Engineer: The target is a GNAT family acetyltransferase from Halapricum: MTVREIRADDRDRLREIQQAVLSDPSPSVLAAALDGPLFGLVAEDSGAVVGYLLAVIGETRTYVPELAVAADTQRRGHGSALLAAAIDRLCERSVRTVRLTTRADDPAARAFYEQQGFESVERIPDHYDDADGVVYERRIDG

The starting binder is a nanobody, numbered sequentially along its chain: QVQLVESGGGLVQVGGSLRLSCVVSGSDFSIDSIGWYRQAPGKRREMVADIYTVNYARYAGSVKGRFTISRDNAKKTSYLQMNNVKPEDTGVYYCRLDSDDEYWGQGTQVTVSS

Predicted complex (target, then binder):
């Protein structure tokens, strides 16, 4: 398993993962990462792209709008590897915090982020069609 | 010193449109996100929208498809375009800036009348 930066060649595969896995996909954000302005990482397993992470990197804070892993490869550590790689690169950029939002009614996703050192800091009413969003934050020590 | 100045509030008829502006000024600093929150009488302040880059904005479910947030980084300004407004959109709208710290404007009143 490897983690690398996103490439334009990943477009079709990442769109497939995005639409299969995410309830509220952001095609414009994925396009921005593929076309260069946004930061993106992909996870490869046995030569296949199996997941990705997108990040909007500010000077002190980063937001992760999407983290997605293909359903048939979930729970193999790809999500953790993507997050760890992103955090390593953010340390190089003097970023102090990372935020993301997940569904309030998804206990598995919430537990995953809490195990990765994130804490809930805000709730967004009806952020998803049928659920609230919970904003999670992790500090990055330099 | 960071200052946030909201403008554009006022009276608007149901189904109408209104555009709010928030200008950020002060010492040289980074702007990670700019957001809009609102507070109706007797309710908690709630998130309406925020924007991290021109390519990424988030919305509360109650305003999706009706409101559009944007930012002009050169002018350090955020705009909230409110279309097809409803009585429940009535409230005080606050601009919020996220950077190293969190900053709030004084708010601008939006009143939706029938």
């Amino acid at each position: 398993m490897t983690v690398r930066e996103i490439r334009a060649d990943d477009r079709d595969r990442l769109r497939e993962i995005q639409q299969a896995v995410l309830s509220d996909p952001s095609p414009s954000v994925l396009a921005a990462a593929l076309d260069g302005p946004l930061f993106g990482l992909v996870a490869e397993d046995s030569g296949a792209v199996v997941g990705y992470l997108l990040a909007v990197i500010g000077e002190t804070r980063t937001y992760v709008p999407e983290l997605a892993v293909a359903a048939d490869t979930q729970r193999r550590g790809h999500g953790s590897a993507l997050l760890a790689a992103a955090i390593d690169r953010l340390c190089e950029r003097s970023v102090r915090t990372v935020r993301l939002t997940t569904r309030a009614d998804d206990p598995a996703a919430r537990a995953f982020y809490e195990q990765q050192g994130f804490e809930s800091v805000e709730r967004i009413p009806d952020h998803y069609d049928d659920a609230d969003g919970v904003v999670y934050e992790r500090r990055i020590d330099g | 010193q960071v200052q946030l100045v909201e403008s554009g509030g006022g009276l608007v008829q149901v189904g109408g449109s209104l555009r709010l502006s928030c200008v950020v000024s002060g010492s040289d600093f980074s702007i990670d996100s700019i957001g809009w929150y609102r507070q109706a009488p007797g309710k908690r302040r709630e998130m309406v929208a925020d924007i991290y880059t021109v390519n990424y904005a988030r919305y509360a479910g109650s305003v999706k498809g009706r409101f559009t947030i944007s930012r002009d980084n050169a002018k350090k300004t955020s705009y909230l375009q409110m279309n097809n407004v409803k009585p429940e959109d009535t409230g005080v709208y606050y601009c919020r800036l996220d950077s190293d710290d969190e900053y709030w404007g004084q708010g601008t009143q939006v009143t939706v009348s029938s």

Analyst: All the structures and binding outcomes here are computed predictions rather than measurements.

Engineer: The first change is S30G in CDR1, where the serine rests against the target's E59. What happens?

Analyst: The mutant outperforms the starting design in silico and becomes the running best. G30 hydrogen-bonds to E59 through its backbone, so removing the side chain may let the loop approach more closely.

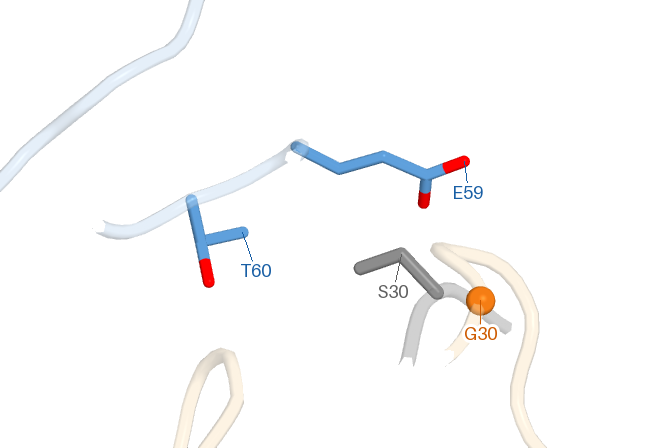
S30G beside target E59 and T60, with the old side chain gray, the new one orange and target residues blue. Throughout, dashed lines are the polar contacts of just the one model drawn; the text goes by what most predictions agree on, which may be fewer bonds.

Engineer: What about Y52N+N55R in CDR2? Y52 lies against target Y63, while N55 only grazes target S28, V29 and A32.

Analyst: The pair is expected to reduce affinity sharply and is dropped. No reliable binding pose emerges. Lost aromatic packing or the longer, charged arginine could be responsible.

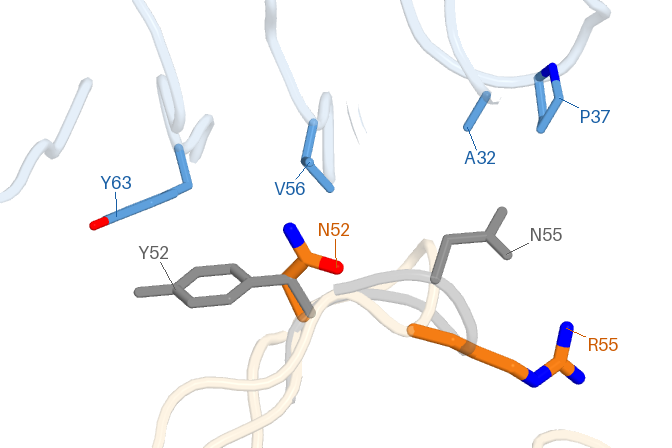
Y52N+N55R overlaid on the earlier design's pose, with target A32, P37, V56 and Y63.

Engineer: And D28K+Y52M? D28 in CDR1 brushes target E59, and Y52 has its contact with target Y63.

Analyst: This mutant is predicted to bind more weakly, so the running best stands. M52 reaches target V56 and Y63, and binder V54 also meets V56. However, K28 finds no stable partner, and binder K64 loses its hydrogen bond to the backbone of target H127. That loss may outweigh the added packing.

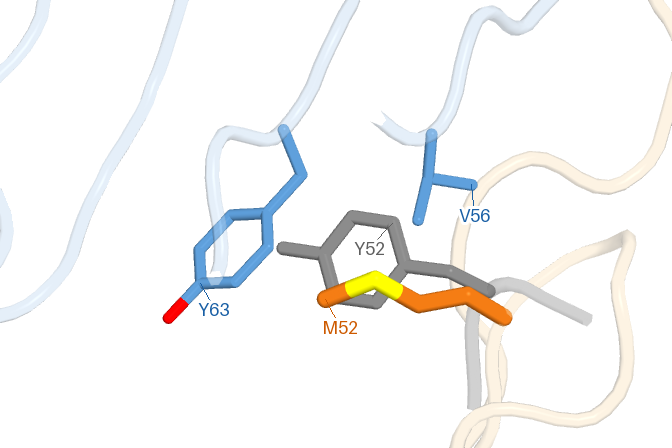
Y52M with target V56 and Y63.

Engineer: G30Q+D98W replaces the glycine bonded to target E59 and a CDR3 aspartate that forms salt bridges with target R61 and R99. How does it fare?

Analyst: It underperforms in silico and is set aside. Its placement on the target is uncertain. Tryptophan cannot balance the arginines' charge, which is a plausible cost, though the glutamine may contribute too.

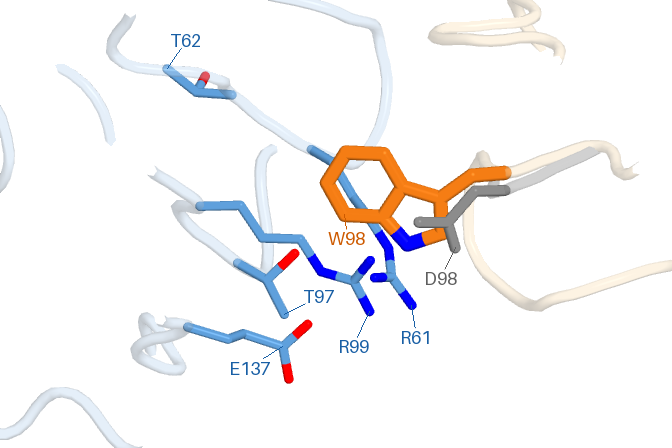
D98W overlaid on the earlier design's pose, with target R61, T62, T97, R99 and E137.

Engineer: F29 in CDR1 leans on target T60. What does F29H do?

Analyst: It is expected to reduce affinity, so phenylalanine stays in the running best. The mutant has no dependable pose, leaving no contacts to explain the result.

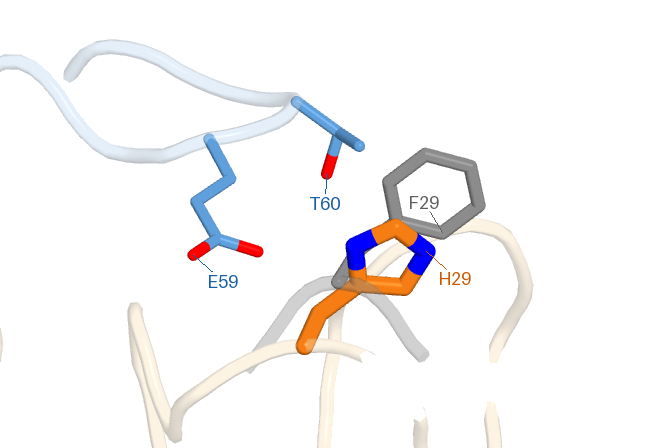
F29H overlaid on the earlier design's pose, with target E59 and T60.

Engineer: How about Y59H in CDR2, where the tyrosine's backbone hydrogen-bonds to target H127?

Analyst: Weaker binding is predicted, and the change is not kept. The binding geometry is unresolved. Histidine offers the same backbone groups, so the tyrosine side chain may help hold this stretch of the nanobody in position.

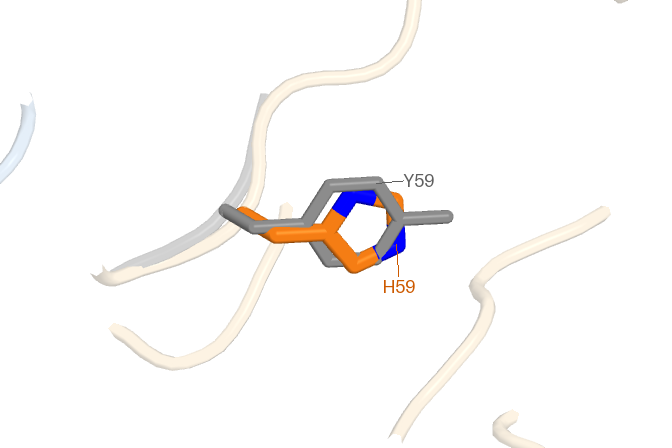
Y59H overlaid on the earlier design's pose, with no target residue near enough to draw.

Engineer: D32 in CDR1 sits against the target loop of G58, E59 and T60, hydrogen-bonding to its backbone and to the T60 side chain. What comes of D32W?

Analyst: It underperforms by a wide margin in silico and is discarded. No convincing pose is found. A small carboxylate can accept several hydrogen bonds from a loop, an arrangement that a bulky indole probably cannot reproduce.

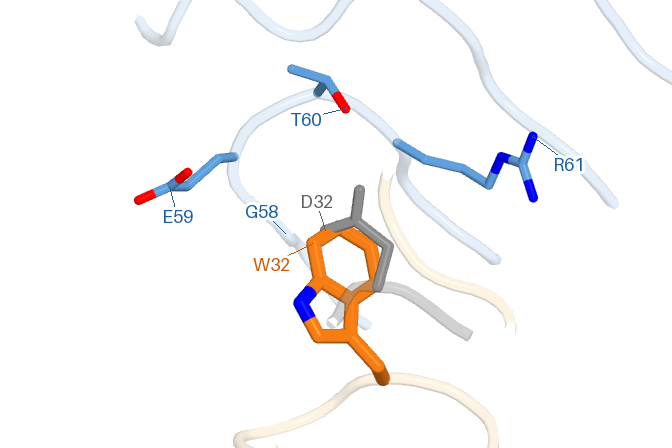
D32W with target G58, E59, T60 and R61.

Engineer: Take V54F+R58L in CDR2. V54 has no consistent contact, while R58 hydrogen-bonds to target Y63 and T101 and lies against Y63 and H127.

Analyst: The mutant is predicted to bind more tightly, and both changes join the running best. F54 reaches target P37 and L38, while L58 gives up the hydrogen bonds but still touches target Y63 and H127. Binder D32 gains a bond to the backbone of target R61, binder Y52 meets that arginine, and binder Y56 contacts target V56. Covering more nonpolar surface probably helps, although this comparison cannot divide the credit.

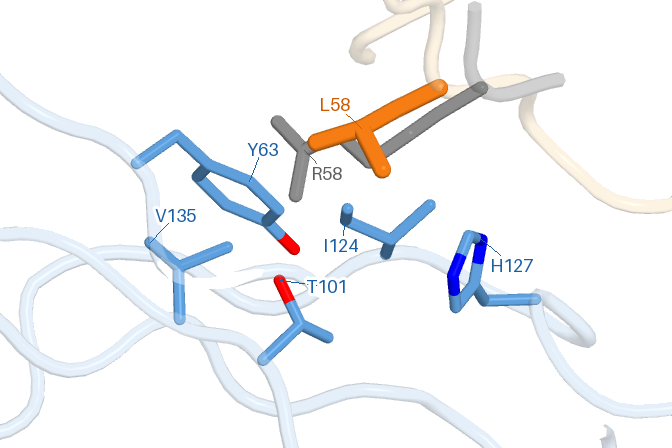
R58L with target Y63, T101, I124, H127 and V135.

Engineer: In this running best, F29 only skims target E59. What is the prediction for F29D?

Analyst: It is expected to enhance affinity and is carried forward. D29 sits near the like charge of E59, which would ordinarily be unfavorable, so its own contact does not explain the gain. Binder S33 acquires a hydrogen bond to target R61, suggesting that aspartate lets CDR1 settle in a way histidine may not.

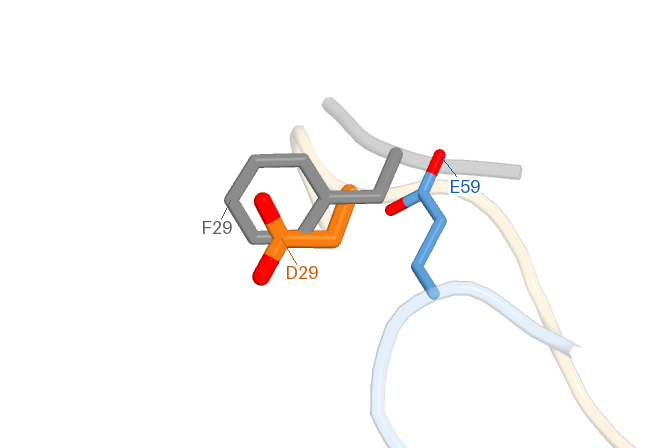
F29D with target E59.

Engineer: What about F54V+D101E? F54 covers target P37 and L38, and D101 in CDR3 has no lasting contact with the target.

Analyst: Much weaker binding is predicted, so neither change stays. V54 touches target L38 and V56, and E101 remains unengaged. Binder S33 loses its bond to target R61, binder M47 leaves target E122, and binder D29 is no longer near target E59. The missing ring is a likely cause, but the pair does not isolate it.

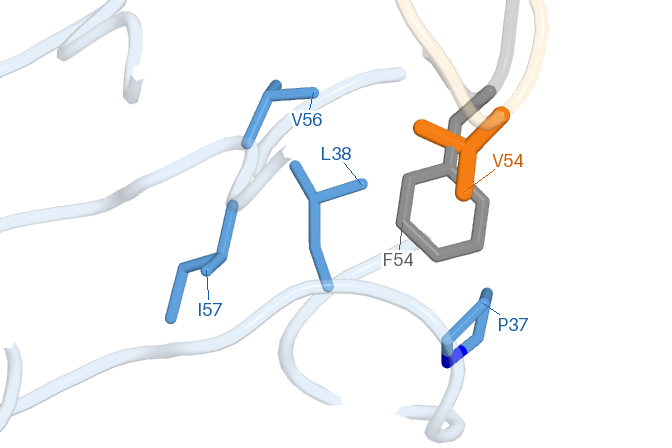
F54V with target P37, L38, V56 and I57.

Engineer: And F54V alone, replacing the ring that lies on target P37 and L38?

Analyst: It also underperforms heavily in silico, and F54 is retained. Valine reaches only P37, and binder M47 again loses target E122. This isolates position 54: the larger aromatic side chain appears to span a hydrophobic patch that valine only partly covers.

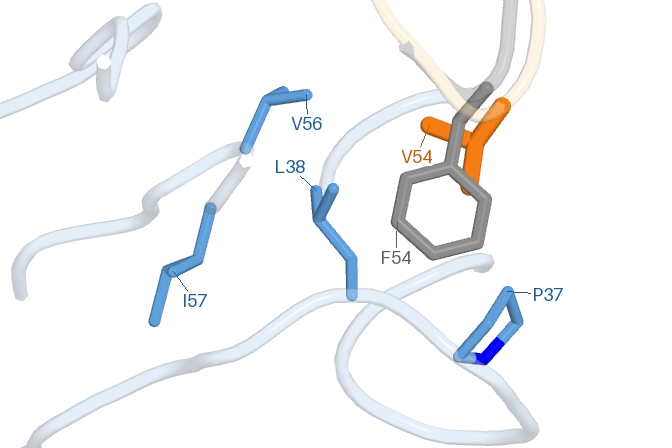
F54V as a single change, with target P37, L38, V56 and I57.

Engineer: G30 bonds through its backbone to target E59. How does G30K compare?

Analyst: It is predicted to bind more weakly, so glycine stays. Lysine rests against E59 without forming a salt bridge, the backbone bond disappears, and binder S33 loses its bond to target R61. Backbone geometry seems to matter more here than complementary charge.

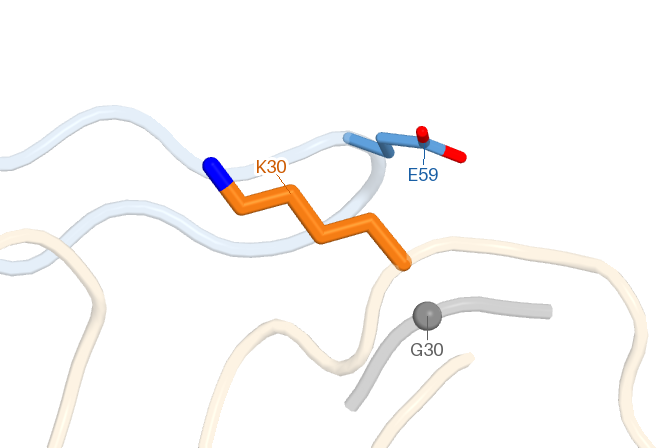
G30K with target E59.

Engineer: Consider Y52E+T53A in CDR2. Y52 now lies against target R61 and Y63, and T53 lightly touches target V56, I57 and G58.

Analyst: This pair outperforms the running best in silico and takes its place. E52 forms a salt bridge with target R61 while keeping contact with Y63. Binder A53 and F54 both settle against target V56, and framework E46 meets target P125, although binder D32 loses hydrogen bonds to target T60 and R61. The new charge pair and closer packing plausibly compensate, but neither change can be credited alone.

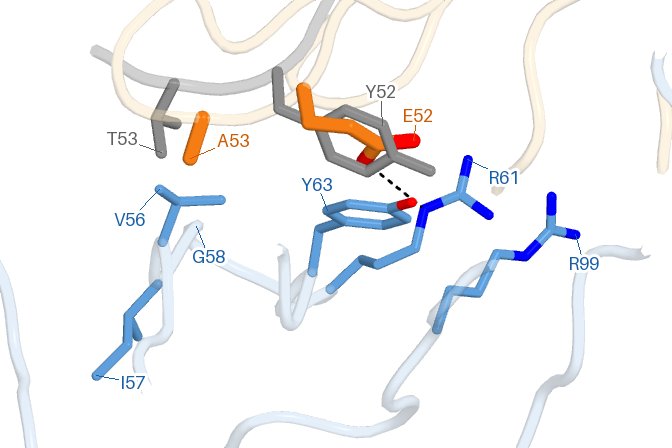
Y52E+T53A with target V56, I57, G58, R61, Y63 and R99.

Engineer: The binder's R96, in CDR3, forms a salt bridge with target E122 but also sits close to target R99. What does R96K do?

Analyst: Tighter binding is predicted, and lysine enters the running best. K96 makes only glancing contact with E122 and is no longer close to R99. Relief from repulsion between positive charges may be worth more than the lost salt bridge.

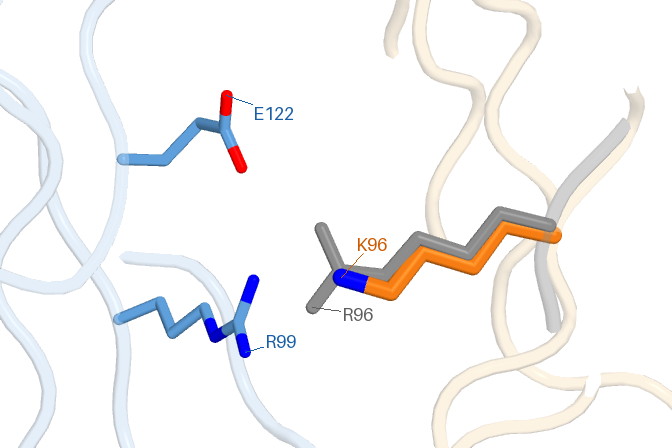
Binder R96K with target R99 and E122.

Engineer: A53 rests on target V56. What happens with A53I?

Analyst: It is expected to reduce affinity greatly, so alanine remains. Isoleucine still touches V56, but binder F54 loses that contact, binder L58 loses target I124, and binder D98 comes near the like charge of target E137. The branched side chain probably acts as a wedge, shifting the rest of the interface.

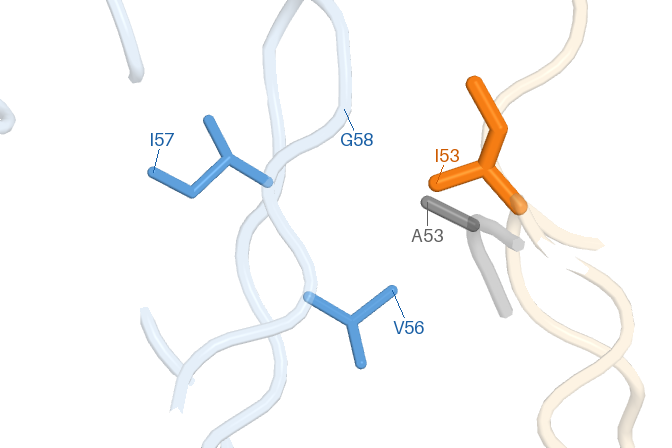
A53I with target V56, I57 and G58.

Engineer: How does G30V+S33E fare? In CDR1, the G30 backbone bonds to target E59, and S33 bonds to target R61.

Analyst: It underperforms in silico and is not adopted. V30 scarcely reaches E59, E33 lies against R61 without a hydrogen bond or salt bridge, and binder A53 loses target V56. The missing hydrogen bonds are a likely cost, though either change could dominate.

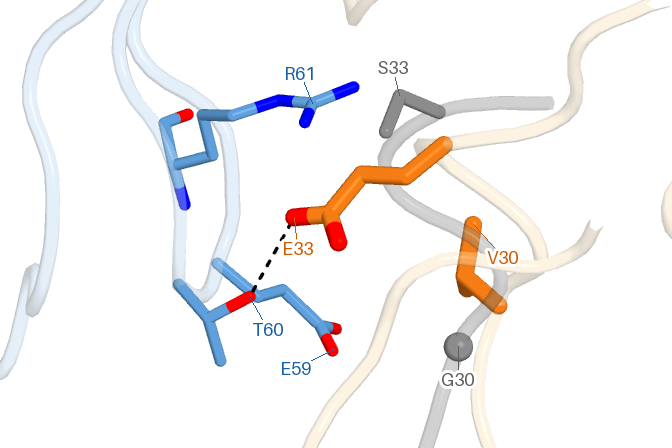
G30V+S33E with target E59, T60 and R61.

Engineer: And D32Y? In the running best, D32 touches target G58 and E59, near the latter's negative charge, and bonds to the backbone from E59 to R61 and to the T60 side chain.

Analyst: The mutant is predicted to bind far more weakly, and aspartate is kept. Tyrosine touches and hydrogen-bonds to E59 alone. Binder G30 loses its bond to target E59, binder A53 leaves target V56, and binder D100 loses its salt bridge with the target's R96. As with tryptophan, a large ring seems unable to replace aspartate's fit against this loop.

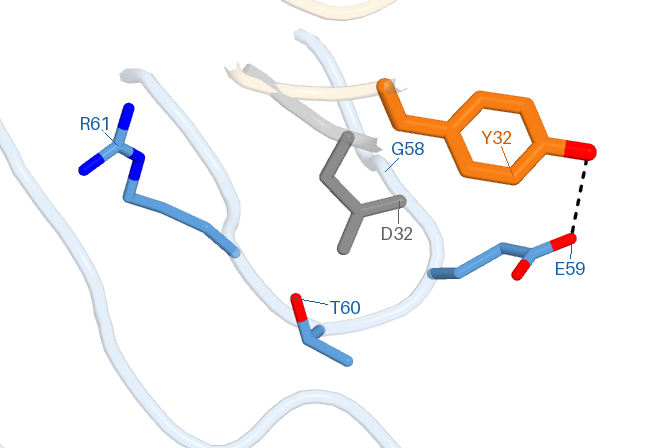
D32Y with target G58, E59, T60 and R61.

Engineer: What about Y56L+D98K? Y56 in CDR2 nestles among target V29, V56, Y63 and P65, while binder D98 pairs with target R61 and R99.

Analyst: A large drop in affinity is expected, leaving the running best unchanged. There is no trustworthy pose. Lysine would put positive charge beside two arginines, and leucine may fill the tyrosine's site poorly, but their effects are not separated.

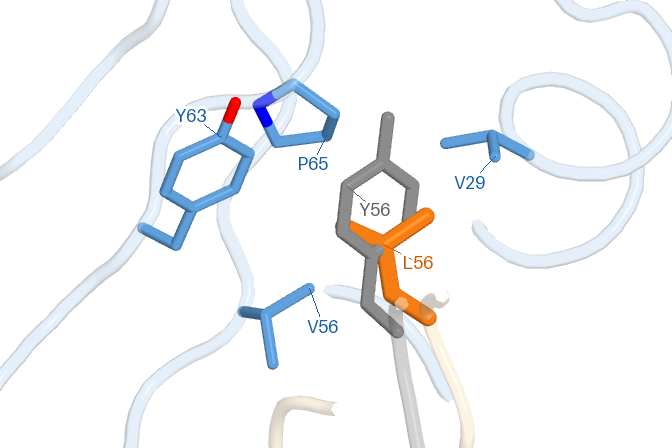
Binder Y56L with target V29, V56, Y63 and P65.

Engineer: Which design is best overall?

Analyst: The one carrying F29D+S30G+Y52E+T53A+V54F+R58L+R96K. It far outperforms the starting design in silico, with a confidently predicted interface. Its sequence is: QVQLVESGGGLVQVGGSLRLSCVVSGSDDGIDSIGWYRQAPGKRREMVADIEAFNYALYAGSVKGRFTISRDNAKKTSYLQMNNVKPEDTGVYYCKLDSDDEYWGQGTQVTVSS

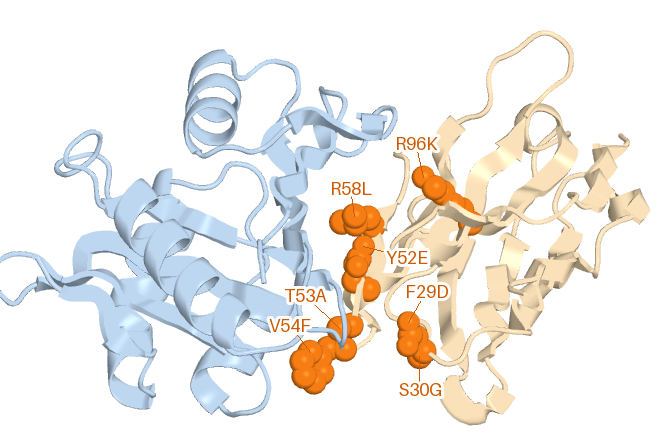
The whole final complex, with the target pale blue, the binder pale orange and side chains that differ from the start as orange spheres.

Engineer: What does this target want from a binder?

Analyst: The predictions favor a largely hydrophobic CDR2 face. The clearest case is an aromatic ring at 54, over target P37, L38 and V56, beside a small residue at 53. Binder Y56 and L58 extend that face around target Y63, though neither is tested alone.

They also favor acidic partners for the target's arginines: binder E52 with R61, D98 with R61 and R99, and D100 with R96. That reading rests on contacts and paired changes. At binder position 96, near target R99, lysine is preferred to arginine.

Against the target's loop around E59, the favored CDR1 has glycine at 30 and aspartates at 29 and 32, with S33 bonding to target R61. Binder Y37, E46, M47, Y59, G61 and K64 hold the target stretch from E122 to H127.

The predictions argue against large rings at 32, side chains at 30, extra bulk at 53, valine at 54 and histidine at 29 or 59. They also caution against giving up the negative charge at 98, or trading an existing hydrogen bond for a charge pair that may never form.